User: What is the target, and where does the binder sit?

Expert: The target is an Acinetobacter lipoprotein, possibly just one domain of it. The binder, a nanobody, sits on a patch of strands and the loops around them. Structures and outcomes here are all computed, and none has been checked by experiment.

User: These are the starting sequences, numbered sequentially rather than by an antibody scheme.

Target: MKKLIFAGLCLSLSTLACAGAKESLVGKRLVLDLPDTECAGLSFAKNGKDAAMYAEMGQCQDPLPLRVKWLDDKTFILIEKVRTNNISPPRSYLYKVQSVNQHYVKLTQIWTGWGDSKDDTLGYYFK

Nanobody: DVQLQASGGGSVQAGGSLRLSCVASQNLSIFLSMGWYRQVPGSQRERVALISKSGKYIAGSVEGRFTISRDNAKNSIYLQMNNLKPEDSAVYYCRAFLPRLYWGQGTQVTVSS

Mutations are always in the nanobody, and each variant is compared with the template, the best design so far. What about Leu50His+Ile51Met? In CDR2, Leu50 rests against target Glu56 and Met57, while Ile51 grazes Met57.

Expert: The predicted effect is negative, and no reliable pose emerges. Polar histidine may suit the methionine less well than leucine does, though Met51 could also be responsible.

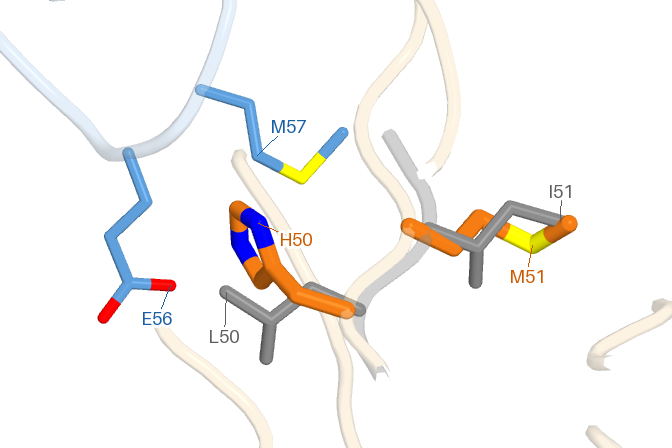
Leu50His+Ile51Met laid onto the template's pose by target Glu56 and Met57, with old side chains gray, new ones orange and target residues blue throughout the close-ups. Only one of the repeated predictions is pictured each time, with dashes for its possible hydrogen bonds; the text goes by what most predictions agree on, which may be fewer bonds.

User: Ser33Asn+Leu101Trp? Ser33 in CDR1 hydrogen-bonds to target Glu56, and Leu101 in CDR3 contacts target Leu34.

Expert: The predicted effect is neutral, so the template stays. Asn33 loses the hydrogen bond, Trp101 leans on target Leu32 instead, and nanobody Arg47 gains a salt bridge to Glu56. Gains and losses may cancel.

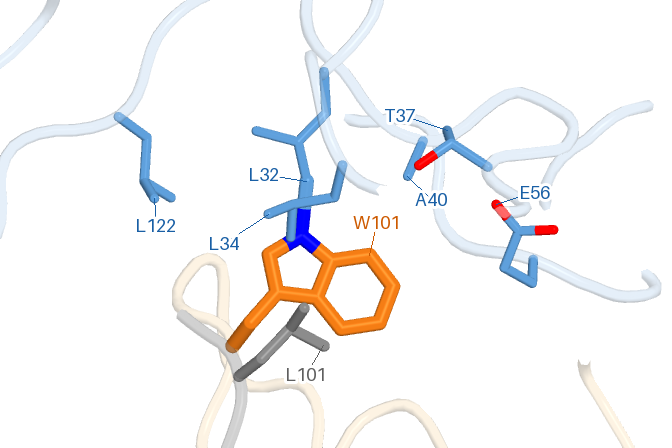
Leu101Trp near target Leu32 and Leu34.

User: Leu32Met+Phe97Lys? Nanobody Leu32 lies against target Met53 and Ala55, and Phe97 in CDR3 against Ala55.

Expert: Here the predicted effect is negative, with no dependable placement. Putting lysine's charge on a nonpolar patch is a plausible cost, but the methionine's share is unknown.

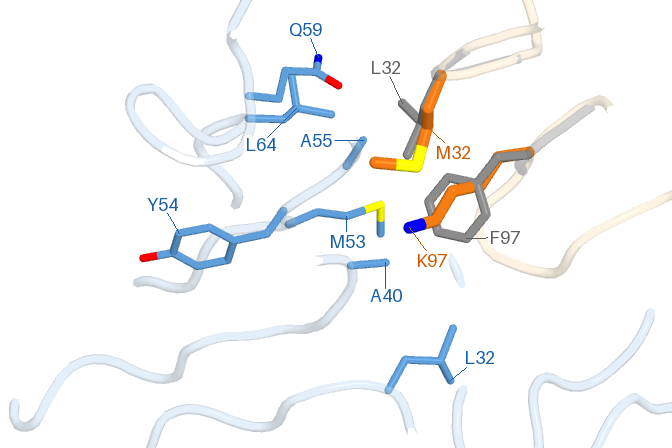
Leu32Met+Phe97Lys laid onto the template's pose near target Met53 and Ala55.

User: Arg100Glu+Leu101Val? Arg100 hydrogen-bonds to the backbone of target Lys118 and lies against Asp120. Leu101 meets target Leu34.

Expert: This pair has a negative predicted effect and an uncertain pose. Glutamate would bring an acid near Asp120, and the shorter valine may reach Leu34 less well.

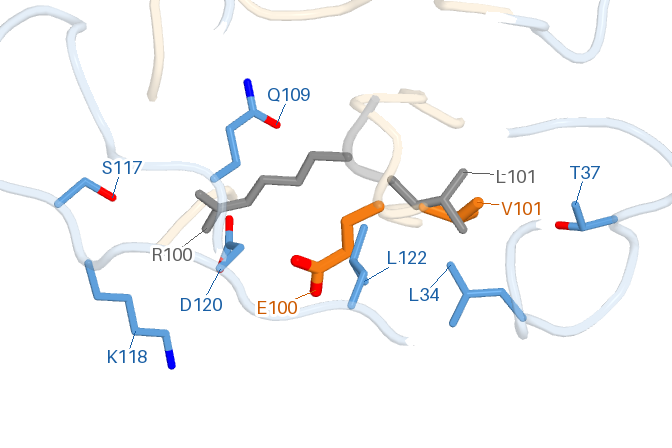
Arg100Glu+Leu101Val near target Leu34, Lys118 and Asp120.

User: Gly55Thr+Phe97Asn? Gly55 in CDR2 only brushes target Met57, and Phe97 covers target Ala55.

Expert: The predicted effect is negative, and the nanobody cannot be placed reliably. Both polar replacements for Phe97 have now come in poorer variants, suggesting that this spot prefers a hydrophobic ring, though neither came alone.

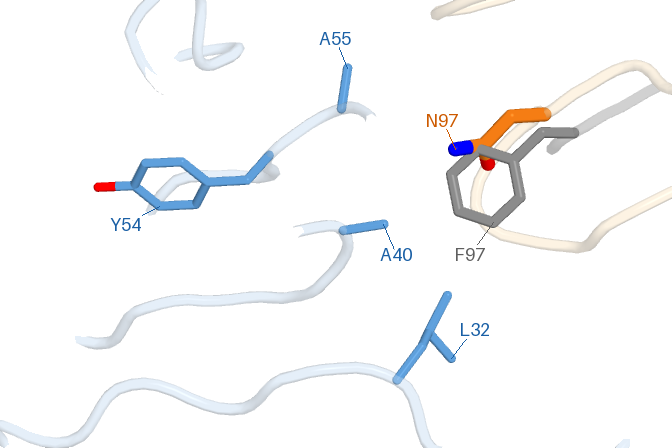
Phe97Asn near target Leu32, Ala40 and Ala55.

User: What about Gly55His+Leu101Ile, starting from that same light touch on target Met57 and the packing on target Leu34?

Expert: The predicted effect is strongly positive, and this becomes the template. His55 reaches target Gln61 and Asp62, while Ile101 keeps the Leu34 contact. Nanobody Leu32 also picks up target Leu64, and framework Gln44 and Arg47 gain contacts with target Pro35 and Asp36. Histidine probably helps by engaging a polar edge that glycine cannot reach, but isoleucine may contribute.

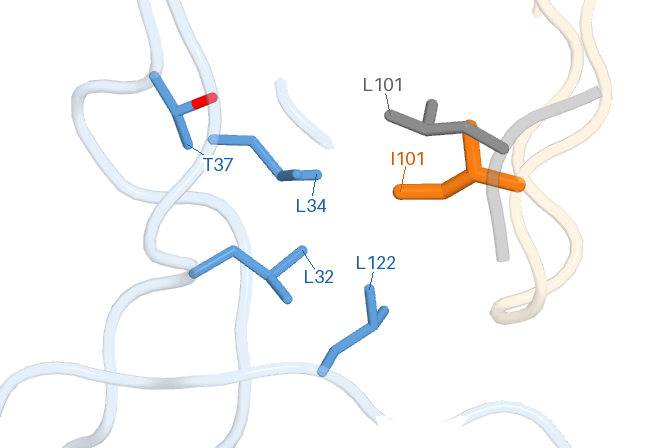
Leu101Ile near target Leu32 and Leu34.

User: Lys56Phe+Tyr57Val? Nanobody Lys56 skims target Met57, and Tyr57 lies over Met57 and Gly58.

Expert: A large negative effect is predicted, without a trustworthy pose. Valine probably cannot cover this loop as a broad ring does, and the added phenylalanine may be a cost too.

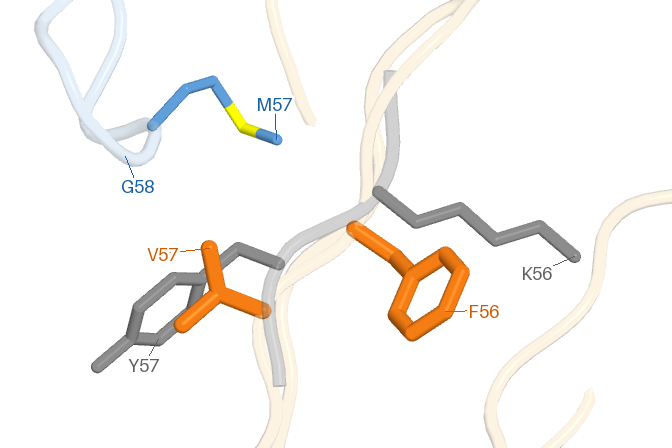
Lys56Phe+Tyr57Val near target Met57 and Gly58.

User: Ile30Glu+Ile51Thr? The backbone of Ile30 in CDR1 hydrogen-bonds to target Arg91, and Ile51 hardly meets target Met57.

Expert: The predicted effect is neutral, and neither mutation is kept. Glu30 retains the backbone bond and adds a salt bridge to Arg91, while Thr51 stays peripheral. The charge pair may only repay the cost of shedding water, or Thr51 may offset it.

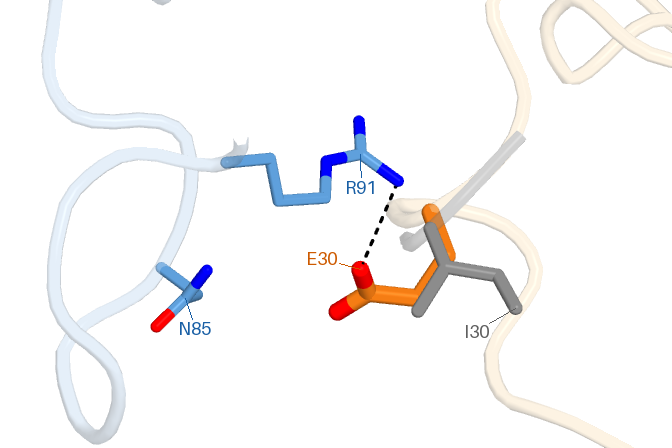
Ile30Glu near target Asn85 and Arg91.

User: Ser29Asp+Lys56Thr? Ser29 has no lasting contact with the target, and Lys56 just brushes target Met57.

Expert: For these the predicted effect is positive, and both enter the template. Asp29 lightly touches target Thr84, Asn85 and Ile87, Thr56 still grazes Met57, and nanobody Asn27 now rests on Ile87. CDR1 may settle better, but such faint contacts do not clearly explain the gain.

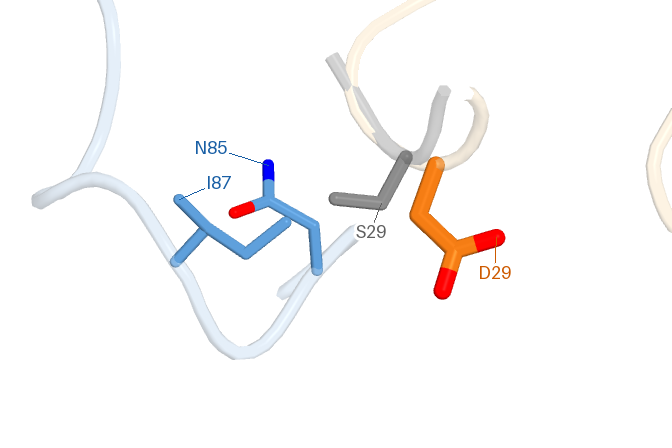
Ser29Asp near target Asn85 and Ile87.

User: Ser52Ile+His55Tyr? Ser52 in CDR2 touches target Met57 and hydrogen-bonds to Asp62. His55 packs against and hydrogen-bonds to target Gln61 and Asp62.

Expert: The predicted effect is strongly negative. Ile52 moves to target Gln59 and Tyr55 to Gly58, and the nanobody shifts, losing the bond from Ile30 to target Arg91. The bulkier pair seems unable to keep the polar contacts around Asp62.

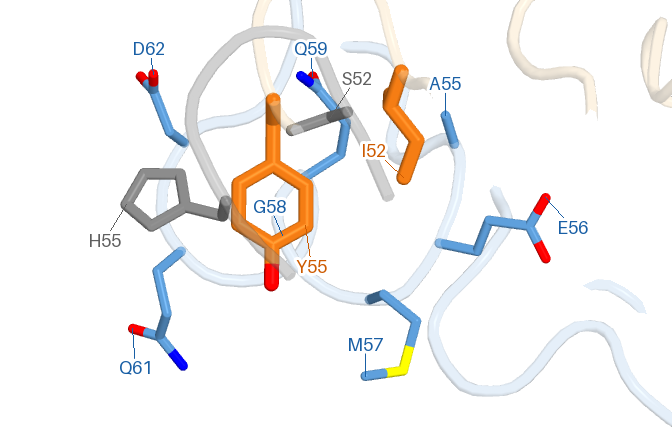
Ser52Ile+His55Tyr by the target loop from Ala55 to Asp62.

User: Ser52Tyr+Tyr57Ser? Ser52 has those contacts with target Met57 and Asp62, and Tyr57 rests on target Gly58.

Expert: The predicted effect is large and negative. Tyr52 only grazes target Met57 and Gln59, Ser57 touches Met57, and nanobody His55 loses target Gln61. Position 52 may have little room for a ring, while position 57 gives one up.

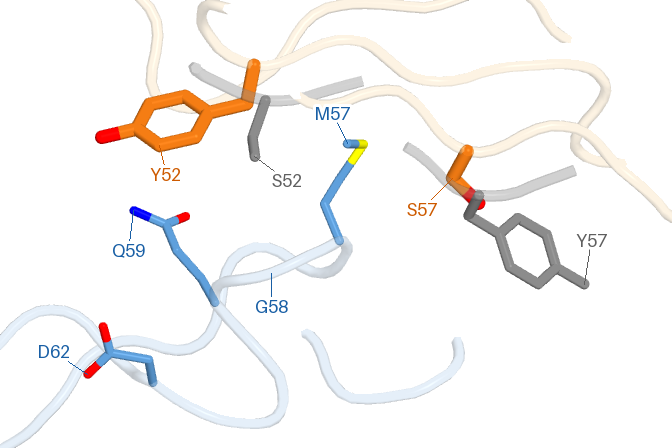
Ser52Tyr+Tyr57Ser near target Met57, Gly58, Gln59 and Asp62.

User: Leu50Asp+Ser54Ala? Leu50 sits against target Glu56 and Met57, and Ser54 hydrogen-bonds to target Asp62.

Expert: This gives a negative predicted effect. Asp50 keeps Met57 and bonds to the backbone of target Gly58, but Ala54 cannot bond to Asp62, and nanobody Arg47 loses its salt bridge to target Asp36. Adding an acid and removing a hydroxyl both seem ill suited to this acidic loop.

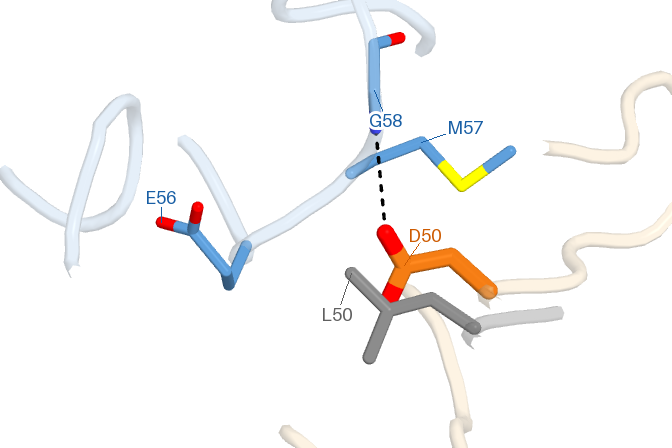
Leu50Asp near target Glu56, Met57 and Gly58.

User: Tyr57Glu+Arg100Gly? Tyr57 covers target Gly58. Arg100 lies against target Trp111 and Asp120 and bonds to the Lys118 backbone.

Expert: The predicted effect is sharply negative. Glu57 touches target Met57 and bonds to the Gly58 backbone, but Gly100 makes only faint contacts, and the pose shifts. Removing arginine's long side chain probably releases an anchor, with the lost tyrosine ring perhaps adding to the cost.

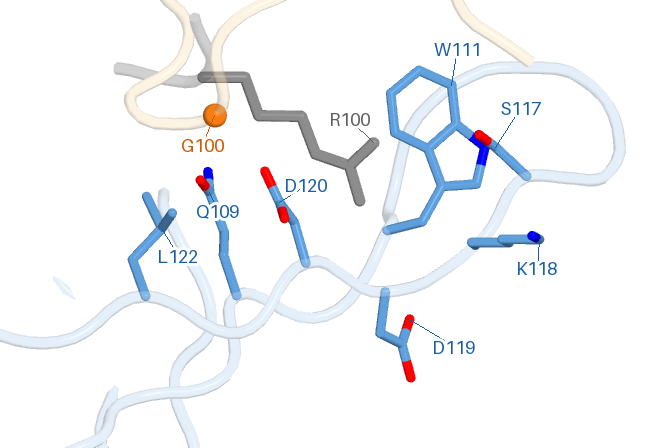
Arg100Gly near target Trp111, Lys118 and Asp120.

User: His55Ser+Thr56Lys? His55 engages target Gln61 and Asp62, and Thr56 skims target Met57.

Expert: Negative is the prediction for this pair. Ser55 merely brushes Met57, and Lys56 has no stable contact. Serine looks too short to reach Gln61 and Asp62, although restoring lysine also undoes part of an earlier gain.

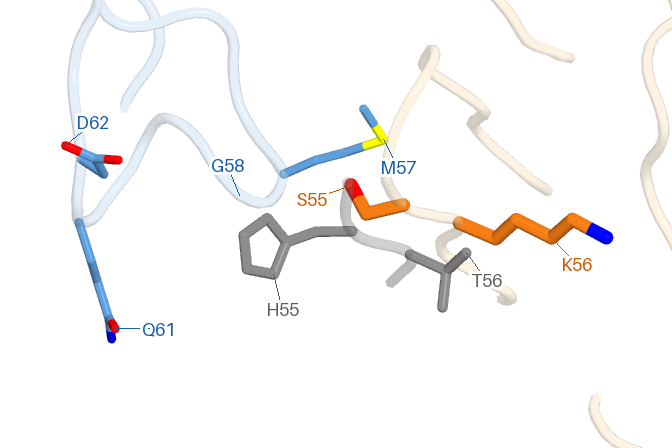
His55Ser+Thr56Lys near target Met57, Gln61 and Asp62.

User: Ser52Ile+Phe97Tyr? Ser52 contacts target Met57 and Asp62, and Phe97 sits on target Ala40 and Ala55.

Expert: A strongly negative effect is predicted. Ile52 packs against Ala55 and Met57 without the Asp62 bond, and Tyr97 meets Ala40 and target Glu56. Nanobody Arg47 loses its salt bridges to target Glu38 and Glu56, though Arg95 gains one to Glu56. Every bulky replacement of Ser52 has accompanied a large loss, so the tyrosine need not be the cause.

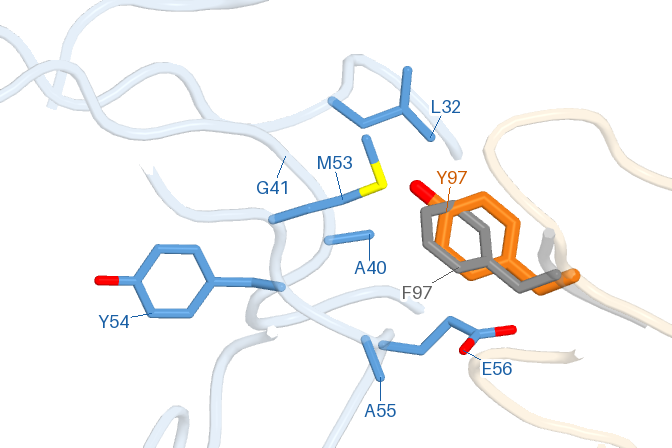
Phe97Tyr near target Ala40, Ala55 and Glu56.

User: Leu98Ile+Pro99Ala? In CDR3, Leu98 lightly touches target Arg91 and Tyr93, and Pro99 rests on target Met53 and Tyr93.

Expert: The predicted effect is large and positive, making this the template. Ile98 now packs against Arg91 and Tyr93, Ala99 keeps proline's partners, and nanobody Leu32 gains target Tyr54 and Ala55. Isoleucine's branching may fit the strands better, and removing proline's rigid ring may let the loop settle.

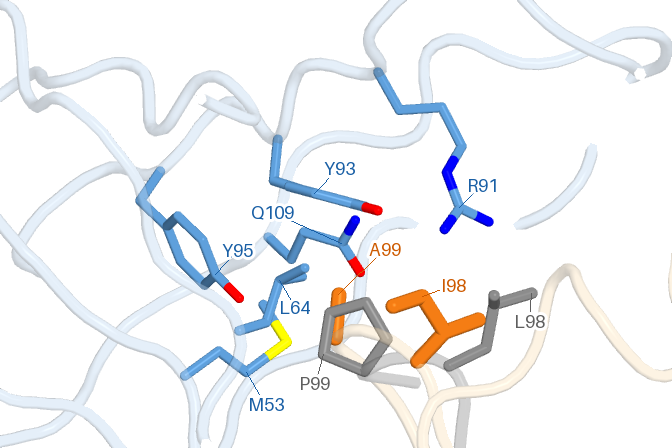
Leu98Ile+Pro99Ala near target Met53, Arg91 and Tyr93.

User: Arg100Glu+Ile101Leu? Arg100 hydrogen-bonds to target Gln109 and the Lys118 backbone and lies against Trp111 and Asp120. Ile101 touches target Leu34.

Expert: Their predicted effect is strongly negative. Glu100 touches Gln109 and Asp120 but loses the hydrogen bonds and Trp111, while Leu101 keeps Leu34. Repulsion from Asp120 is a likely contributor, consistent with the earlier variant carrying this glutamate.

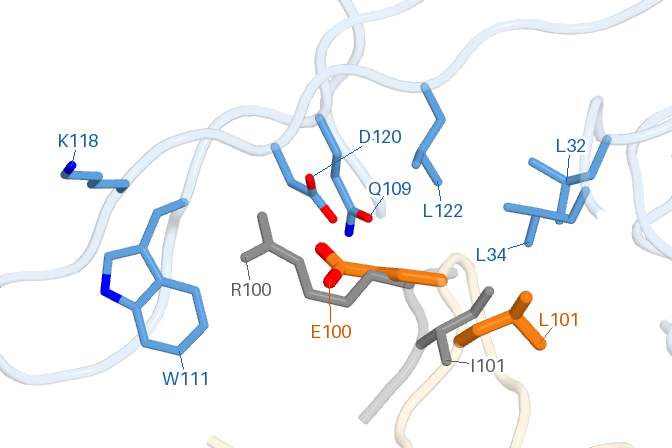
Arg100Glu+Ile101Leu near target Leu34, Gln109, Trp111 and Asp120.

User: His55Ser+Ala99Pro? His55 packs against target Gln61 and bonds to Asp62, and Ala99 contacts target Met53 and Tyr93.

Expert: The predicted effect is negative, by a wide margin. Ser55 again only grazes target Met57. Pro99 keeps alanine's partners and adds target Gln109, yet nanobody Leu32 loses target Tyr54 and Ala55. Those contacts appeared when proline left, suggesting that it hinders neighboring packing, though the missing histidine probably costs something too.

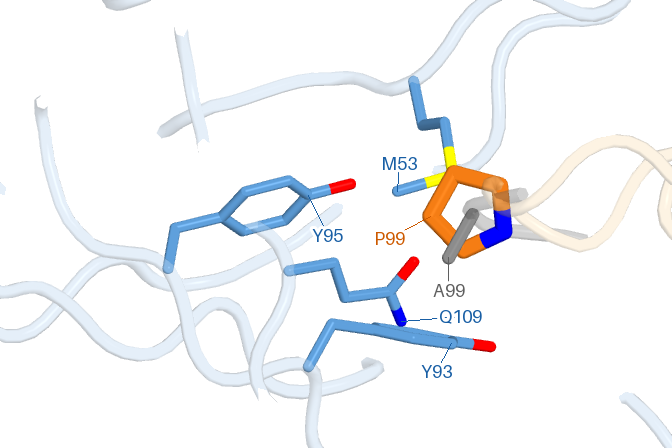
Ala99Pro near target Met53, Tyr93 and Gln109.

User: Which design is best overall?

Expert: The template carrying Ser29Asp+Gly55His+Lys56Thr+Leu98Ile+Pro99Ala+Leu101Ile. It is predicted to be far better than the start, with a confidently modelled interface.

Its sequence: DVQLQASGGGSVQAGGSLRLSCVASQNLDIFLSMGWYRQVPGSQRERVALISKSHTYIAGSVEGRFTISRDNAKNSIYLQMNNLKPEDSAVYYCRAFIARIYWGQGTQVTVSS

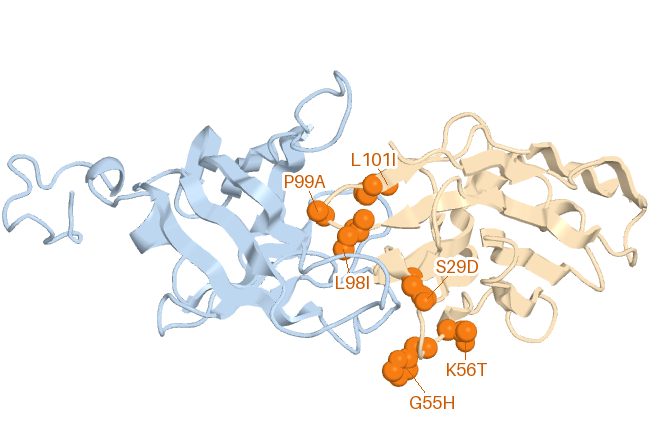
The whole final complex, with the target pale blue, the nanobody pale orange and side chains that differ from the start as orange spheres.

User: What does this target want from a binder?

Expert: Since mutations came in pairs, single-position preferences are inferences. The predictions favor a hydrophobic center: nanobody Leu32 and Phe97 over target Met53 and Ala55, branched Ile98 and small Ala99 against target Tyr93, and Ile101 on target Leu34.

Along the target loop from Glu56 to Asp62, they favor nonpolar Leu50, aromatic Tyr57, small polar Ser52 and Ser54, and His55 reaching Gln61 and Asp62. Positive charge suits the acidic flanks, with framework Arg47 pairing with target Asp36, Glu38 and Glu56, and Arg100 lying by target Asp120 and Trp111. Nanobody position 30 holds target Arg91 through its backbone, so its side chain seems freer to vary.

In the nanobody, the predictions argue against bulk at 52, acids at 50 and 100, glycine at 100, polar groups at 97, proline at 99, and giving up His55 or the ring at 57.